# Side-chain recognition between a minibinder and a ribonuclease

The target is a ribonuclease from Actinomycetota.

Target sequence: MAVADPSNDIELELFSAGARTVIGCDEVGRGAIAGPVGVGMTAMTPAHGAWPIGLRDSKMLSQKRRELLEPLTLEWAPLSAVGYADATEVDSIGITAALGLAGKRALIQLHEAGVDVMASVVLLDGSTDWLSGALSVAPRVHTRVKADRDCVSVAAASVVAKVQRDRLMIEADGEYPGYHWPSNKGYGSAAHFDAIRQLGATELHRHTWLR

Starting binder sequence: MPRSERRLKVLYSGIYRARDAEGRRVWISLFLFENSEGDLSLRAHIFEVGTEKSAQIVLRKKRR

Co-folded model of the target and the binder:
């Protein structure tokens, strides 16, 4: 029936178990045939108050709603970051390692912004920890299926990552028009594949995925 | 025959809290791109906290 809005129940459990910070973690662009893969991370502490009304998993929001919520989400949780691994990196090391690299880059940004990453728990959406293997010293990673739906820190990460990667693809279209990236955001579509046949693939395309 | 070497590298990305010249709180989304010619494009998208106001700045520099 209706999907409930996210809560902070899991974040509160992790705080009660000793985490000083919970970092909600979600990927964007994993399935795209063009553009980078991204990893959003949003740091939350017990001092965070009520989150913006309507914040939920980015996939459940219209583009207009996501764009309105992003600045409100950043005001609520200012220690947020998005890391990227580009298409050539995806081709070179594979998607799982590229996710890890993007996540590492996001954690570096949070560390530079003052988050004590080693005292944090990363609440990572899904069943697979693709992050820890990319780090020489990893914080605790807590995986959870459907965390983007259920956990407000992960929902926030999903919105920030989605809006930021969408902007990236729109700007990329300004440099290399004709692939319909403003509509498809780098994902496969009939128009996108037709454009590749007509114009050829770019370096932004994941060439090993176009076979 | 030219190869398709049309690429757009993301040299830098970031999300920042700042204040404008009037002291208003803003969020800044930054991307720094380099194209295959070495030209740079800096995109800044600026949001005023507590309003729906936003602005975009695009700066381009050809590599010489």
């Amino acid at each position: 029936m209706a999907v409930a809005d996210p809560s902070n129940d899991i974040e509160l459990e992790l705080f009660s178990a000793g985490a000083r910070t919970v970092i909600g973690c979600d990927e964007v662009g994993r399935g795209a045939i063009a553009g980078p893969v991204g990893v959003g991370m949003t740091a939350m502490t017990p001092a965070h108050g009520a989150w913006p009304i309507g914040l939920r998993d980015s996939k459940m929001l219209s583009q207009k709603r996501r764009e309105l919520l992003e600045p409100l989400t950043l005001e609520w949780a200012p220690l947020s970051a998005v890391g990227y691994a580009d298409a050539t990196e995806v081709d070179s090391i594979g998607i799982t390692a590229a996710l890890g690299l993007a996540g590492k880059r996001a954690l570096i940004q949070l560390h530079e912004a003052g988050v004590d990453v080693m005292a944090s728990v990363v609440l990572l959406d899904g069943s697979t920890d693709w992050l820890s293997g990319a780090l020489s010293v990893a914080p605790r990673v807590h995986t959870r299926v459907k965390a983007d739906r259920d956990c407000v820190s992960v929902a926030a990460a999903s919105v920030v990552a989605k809006v930021q990667r969408d902007r990236l693809m729109i700007e990329a279209d300004g440099e290399y028009p004709g692939y319909h990236w403003p509509s498809n955001k780098g994902y496969g579509s009939a128009a996108h594949f037709d454009a590749i046949r007509q114009l050829g693939a770019t370096e932004l395309h994941r060439h090993t995925w176009l076979r | 025959m030219p190869r398709s070497e049309r690429r757009l590298k993301v040299l830098y990305s970031g999300i920042y809290r700042a204040r404008d010249a009037e002291g208003r709180r803003v969020w800044i989304s930054l991307f720094l791109f380099e194209n295959s010619e070495g030209d740079l494009s800096l995109r800044a998208h600026i949001f005023e906290v507590g309003t729906e106001k936003s602005a975009q700045i695009v700066l381009r520099k050809k590599r010489r």

All structures and binding effects described here are predicted by computation, not measured in a laboratory.

## The sheet facing target Q164 and E171

Relative to the starting design, which serves as the first template, S29R+V49I probably binds worse. In the template, binder S29 on the second strand hydrogen-bonds to target Q164, and binder loop residue V49 rests against target E75. The variant cannot be placed reliably on the target. Arginine may be too long for the serine's space, though either edit could be responsible.

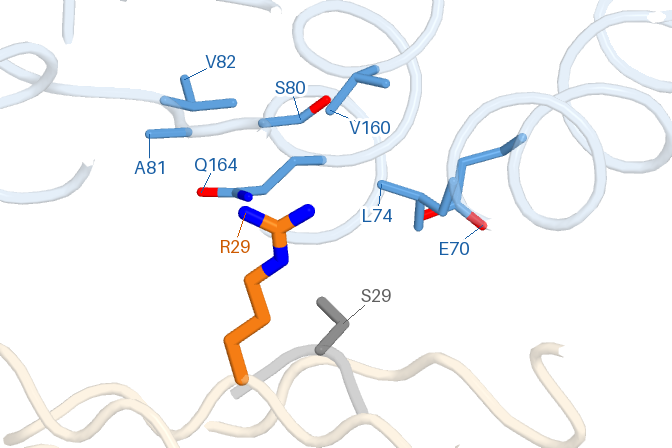
Binder edit S29R near target L74, V160 and Q164, with the old side chain gray, the new one orange and target residues blue. In every panel, a dashed line is a polar contact in that particular model; a bond that most other predictions lack is treated as absent in the text.

Following S29D+F33Y, the binder is predicted to bind much more weakly. Besides the serine, this pair replaces binder F33, which lies against target L168 and E171, and no dependable pose emerges. Aspartate near target E70 could be repelled, and the tyrosine hydroxyl could be costly to bury, but the two effects cannot be separated.

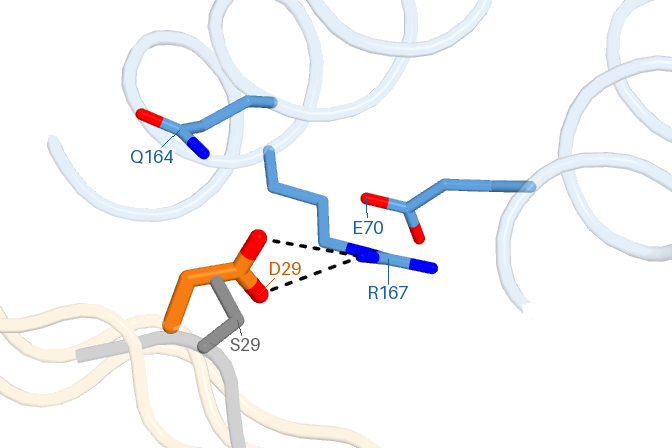
Binder edit S29D with target E70, Q164 and R167.

The computed verdict on Q56R is strongly beneficial. Binder Q56, on the fourth strand, only grazes target E171, whereas arginine forms a salt bridge with it. Greater reach and a positive charge plausibly suit this helical glutamate. Binder H45 also gains a hydrogen bond to E171, binder R43 gains one to its backbone, and binder R3 meets target L199. This variant becomes the template.

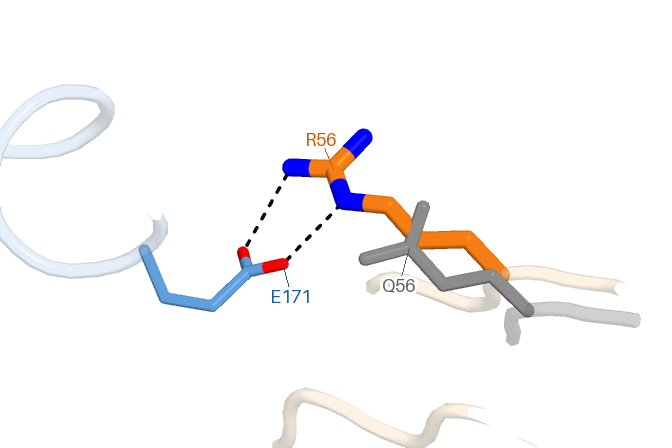
Binder edit Q56R with target E171.

## The first strand and the loop before it

The L8Y+R17N variant shows far poorer predicted binding. In the template, binder L8 nestles among target A172, E175, Y176 and L204, while binder R17 just brushes target P78. The variant's placement is uncertain. A bulky, polar-tipped ring may fit the leucine's site badly, although R17N could contribute.

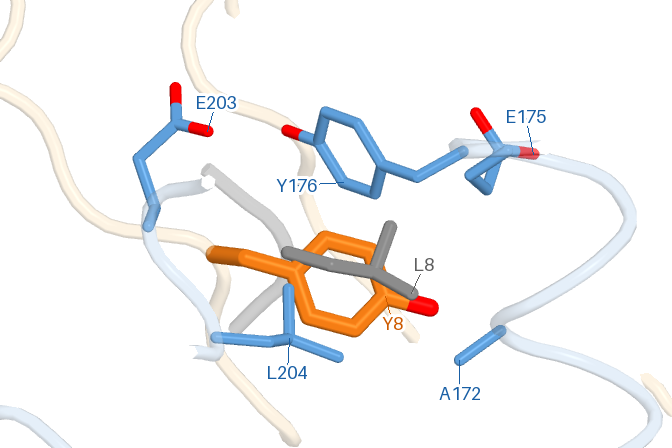
Binder edit L8Y among target A172, E175, Y176 and L204.

Computed against the template, V10E is strongly negative for binding. Binder V10 makes a nonpolar contact with target L168, and with glutamate there the model finds no convincing complex. The likely cost is pressing a carboxylate against a hydrophobic surface, with acidic target D86 nearby.

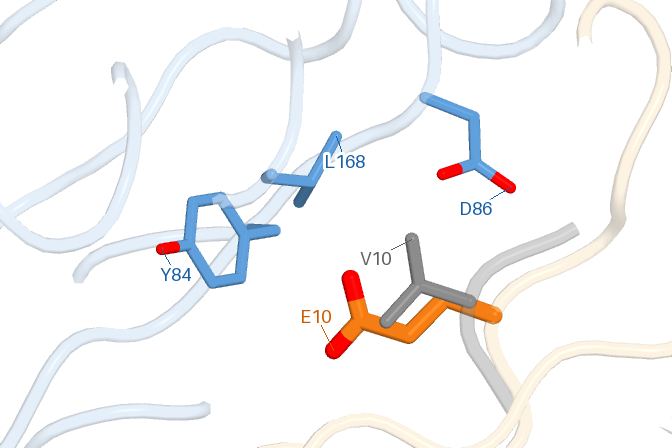
Binder edit V10E laid onto the template's pose, beside target Y84, D86 and L168.

What R6I+L8W does, in essence, is leave predicted binding about as it was. In the template, binder R6 lies against target Y176 and T202 and hydrogen-bonds to target Y179 and the backbones of L199 and E203. The variant docks differently: binder I6 has no lasting contact, and binder W8 merely skims target E75. The even result therefore does not show that either residue fits the original site, and neither edit is kept.

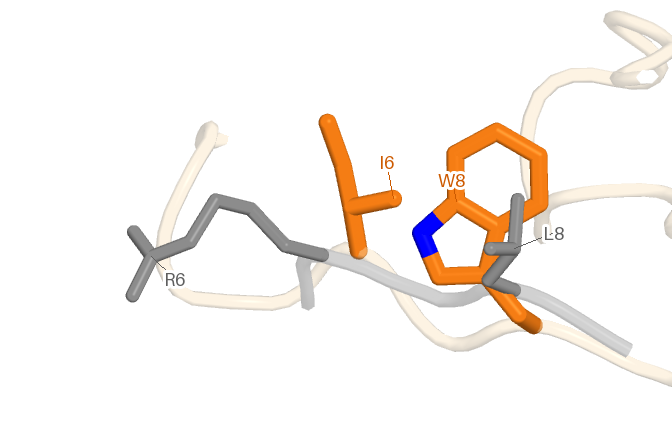
Binder edits R6I+L8W, with the old binder laid onto the new pose and no target residue near enough to draw.

## The second strand and the N-terminal segment

Relative to the template, W27V probably binds about the same. Binder W27 covers target L74 and P78 and hydrogen-bonds to target E75. Valine keeps the L74 contact and adds target P71, with small adjustments elsewhere across the sheet. A compact nonpolar side chain thus seems sufficient here. The template stays unchanged.

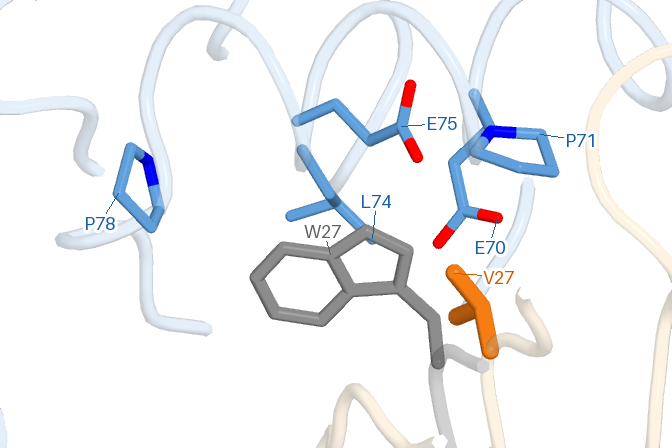
Binder edit W27V with target P71, L74, E75 and P78.

Following R6Y, the binder is expected to hold the target more weakly. Tyrosine still touches target Y176 but makes none of the hydrogen bonds of binder R6. The pose shifts, and further hydrogen bonds disappear, including that from binder W27 to target E75. Aromatic packing apparently does not replace arginine's flexible, polar reach.

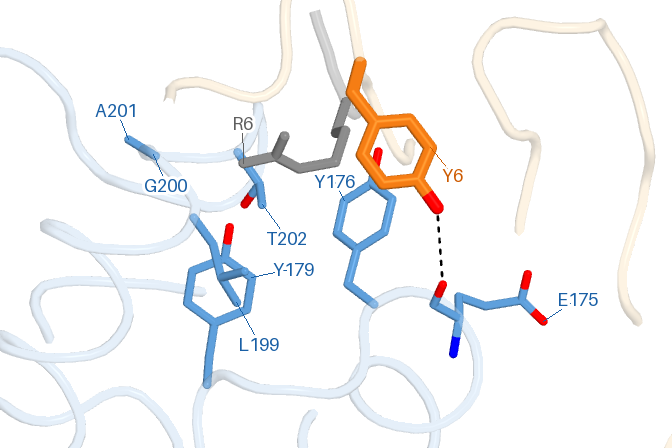
Binder edit R6Y with target Y176, Y179, L199 and T202.

For S13V+F33Y, the computed verdict is severely detrimental. In the template, binder S13 contacts target Y84, and binder F33 sits against target E171 and A172. The variant has no trustworthy pose. Both variants containing F33Y fare badly, which casts suspicion on the added hydroxyl, but neither tests it alone.

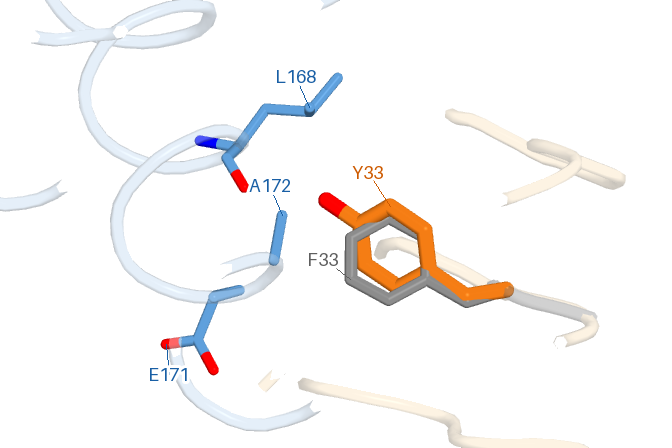
Binder edit F33Y laid onto the template's pose, beside target L168, E171 and A172.

The V10M variant shows essentially unchanged predicted binding. The pose shifts, and methionine finds no steady partner to replace the contact between binder V10 and target L168. Set beside V10E, this suggests that introducing a negative charge costs more than losing that particular contact. The template retains valine.

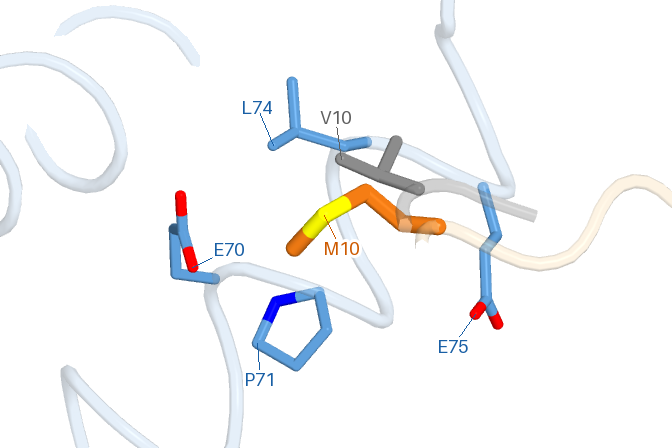
Binder edit V10M, with the old binder laid onto the new pose, near target E70, P71, L74 and E75.

Computed against the template, R6N is negative for binding. Asparagine, like tyrosine, keeps only the contact with target Y176, and binder S36 again loses its hydrogen bond to that residue. Polarity alone appears insufficient in this docking arrangement, perhaps because the short amide cannot reach target Y179 and L199.

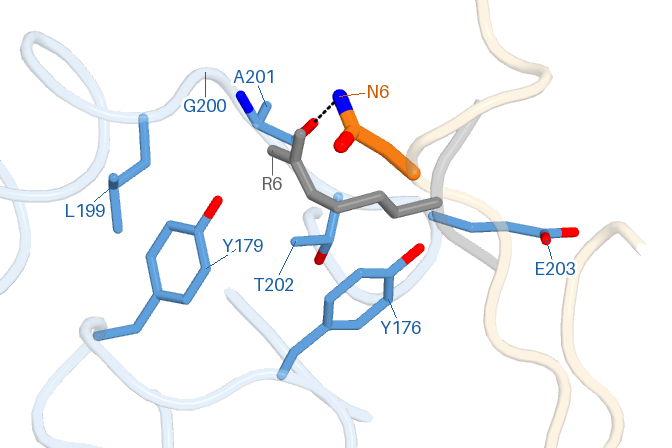
Binder edit R6N with target Y176, Y179, L199 and E203.

What L8R does is sharply reduce predicted binding. The leucine seated among target A172, E175, Y176 and L204 is gone, and no well-defined complex results. Although target E175 offers an opposite charge, the site seems to favor a compact hydrocarbon over a long, charged side chain.

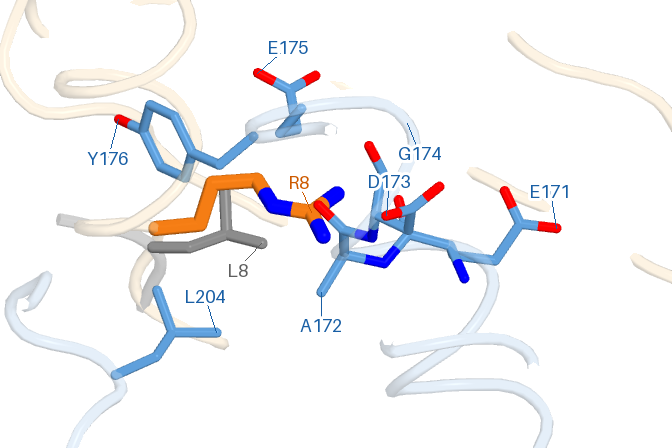
Binder edit L8R laid onto the template's pose, among target A172, E175, Y176 and L204.

## The middle strands and the target helices

Relative to the template, H45R+F47Y probably binds far worse. On the third strand, binder H45 leans on target R167 and hydrogen-bonds to target E171, while binder F47 spans target P71 and R167. The variant's pose is unresolved. The new arginine might be repelled by target R167, or the tyrosine might crowd the interface, and the pair does not distinguish these possibilities.

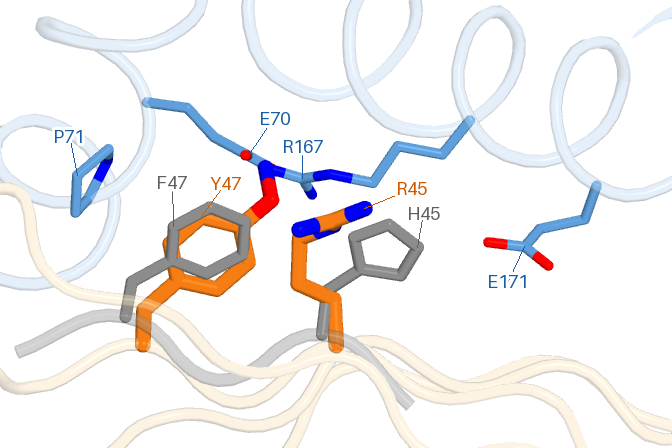
Binder edits H45R+F47Y with target E70, P71, R167 and E171.

Following R43N, modelled binding is much weaker. Binder R43 forms salt bridges with target E171 and E175. Asparagine still touches and hydrogen-bonds to E171, but the salt bridges vanish, as does the bond from binder S36 to target Y176. As with Q56R, the comparison suggests that this acidic helix prefers a long cation to a neutral amide.

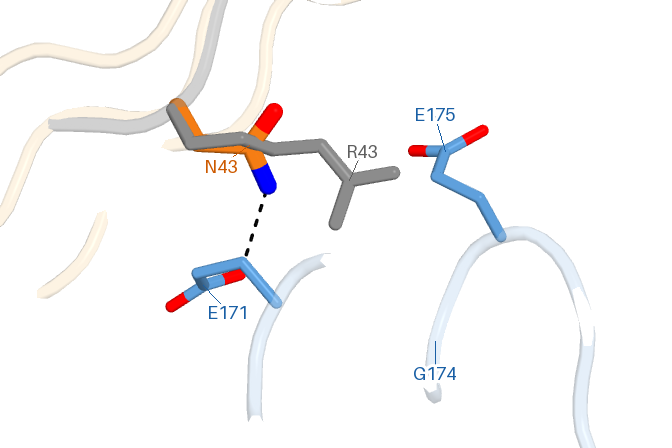
Binder edit R43N with target E171, G174 and E175.

The computed verdict on W27V+F47Q is beneficial. Binder V27 again settles against target P71 and L74, while binder Q47 makes only glancing contact with target P71 and R167, where phenylalanine packs in the template. Binder R17, R25 and F31 gain packing against target L74, E75 and E171, respectively, though some other contacts are lost.

Since W27V alone is about neutral, the gain appears to depend on F47Q, either by itself or together with valine. Removing both rings may let the sheet settle more comfortably, but the contacts do not clearly explain the result. Both edits are kept.

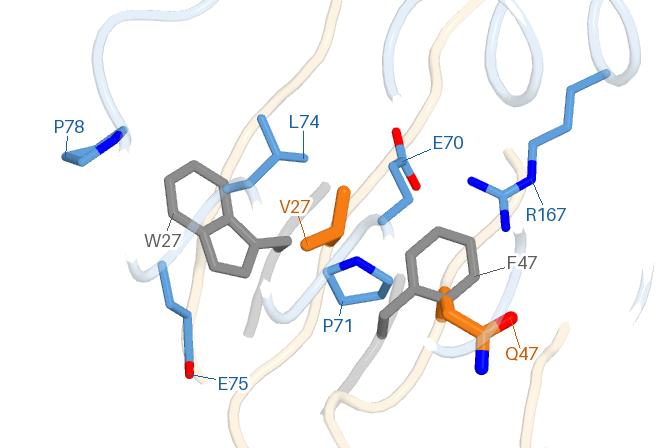
Binder edits W27V+F47Q with target P71, L74, E75, P78 and R167.

## The whole interface

The best design in the series is W27V+F47Q+Q56R. It is predicted to bind far better than the start, and its interface is modelled with confidence.

Final binder sequence: MPRSERRLKVLYSGIYRARDAEGRRVVISLFLFENSEGDLSLRAHIQEVGTEKSARIVLRKKRR

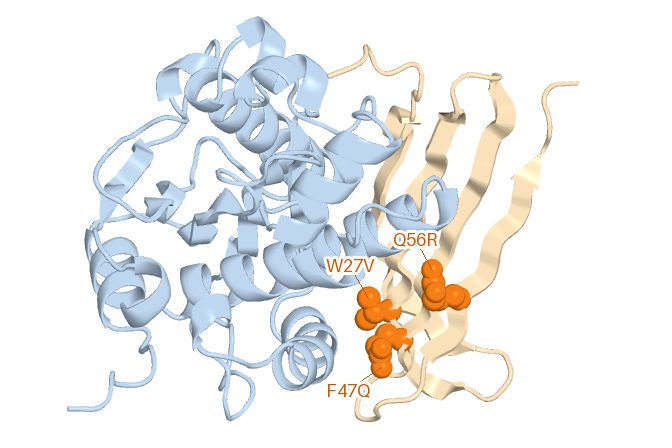
The final complex, with the target pale blue, the binder pale orange and the side chains changed by W27V+F47Q+Q56R as orange spheres.

The predictions favor long, positive side chains facing target E171 and E175. Single edits support arginine at binder positions 43 and 56, and binder R60 adds a salt bridge to E175 that no variant tests. In this pose, binder position 6 also favors arginine over tyrosine or asparagine, lying against the target loops at Y176 and T202.

Beside these charges, the favored surface is largely nonpolar: binder L8 among target A172, Y176 and L204, an uncharged residue such as valine at binder position 10, and binder F31 and F33 along the helix bearing target E171. Binder S29 and H45 supply hydrogen bonds around target Q164 and R167. Near target P71 and L74, large rings appear unnecessary, and valine at binder position 27 with glutamine at 47 is the preferred pairing.

The predictions argue most clearly against arginine at binder position 8, glutamate at 10 and asparagine at 43. They also caution against tyrosine at 8, 33 or 47, charge at 29 and arginine at 45, although that evidence comes only from paired edits.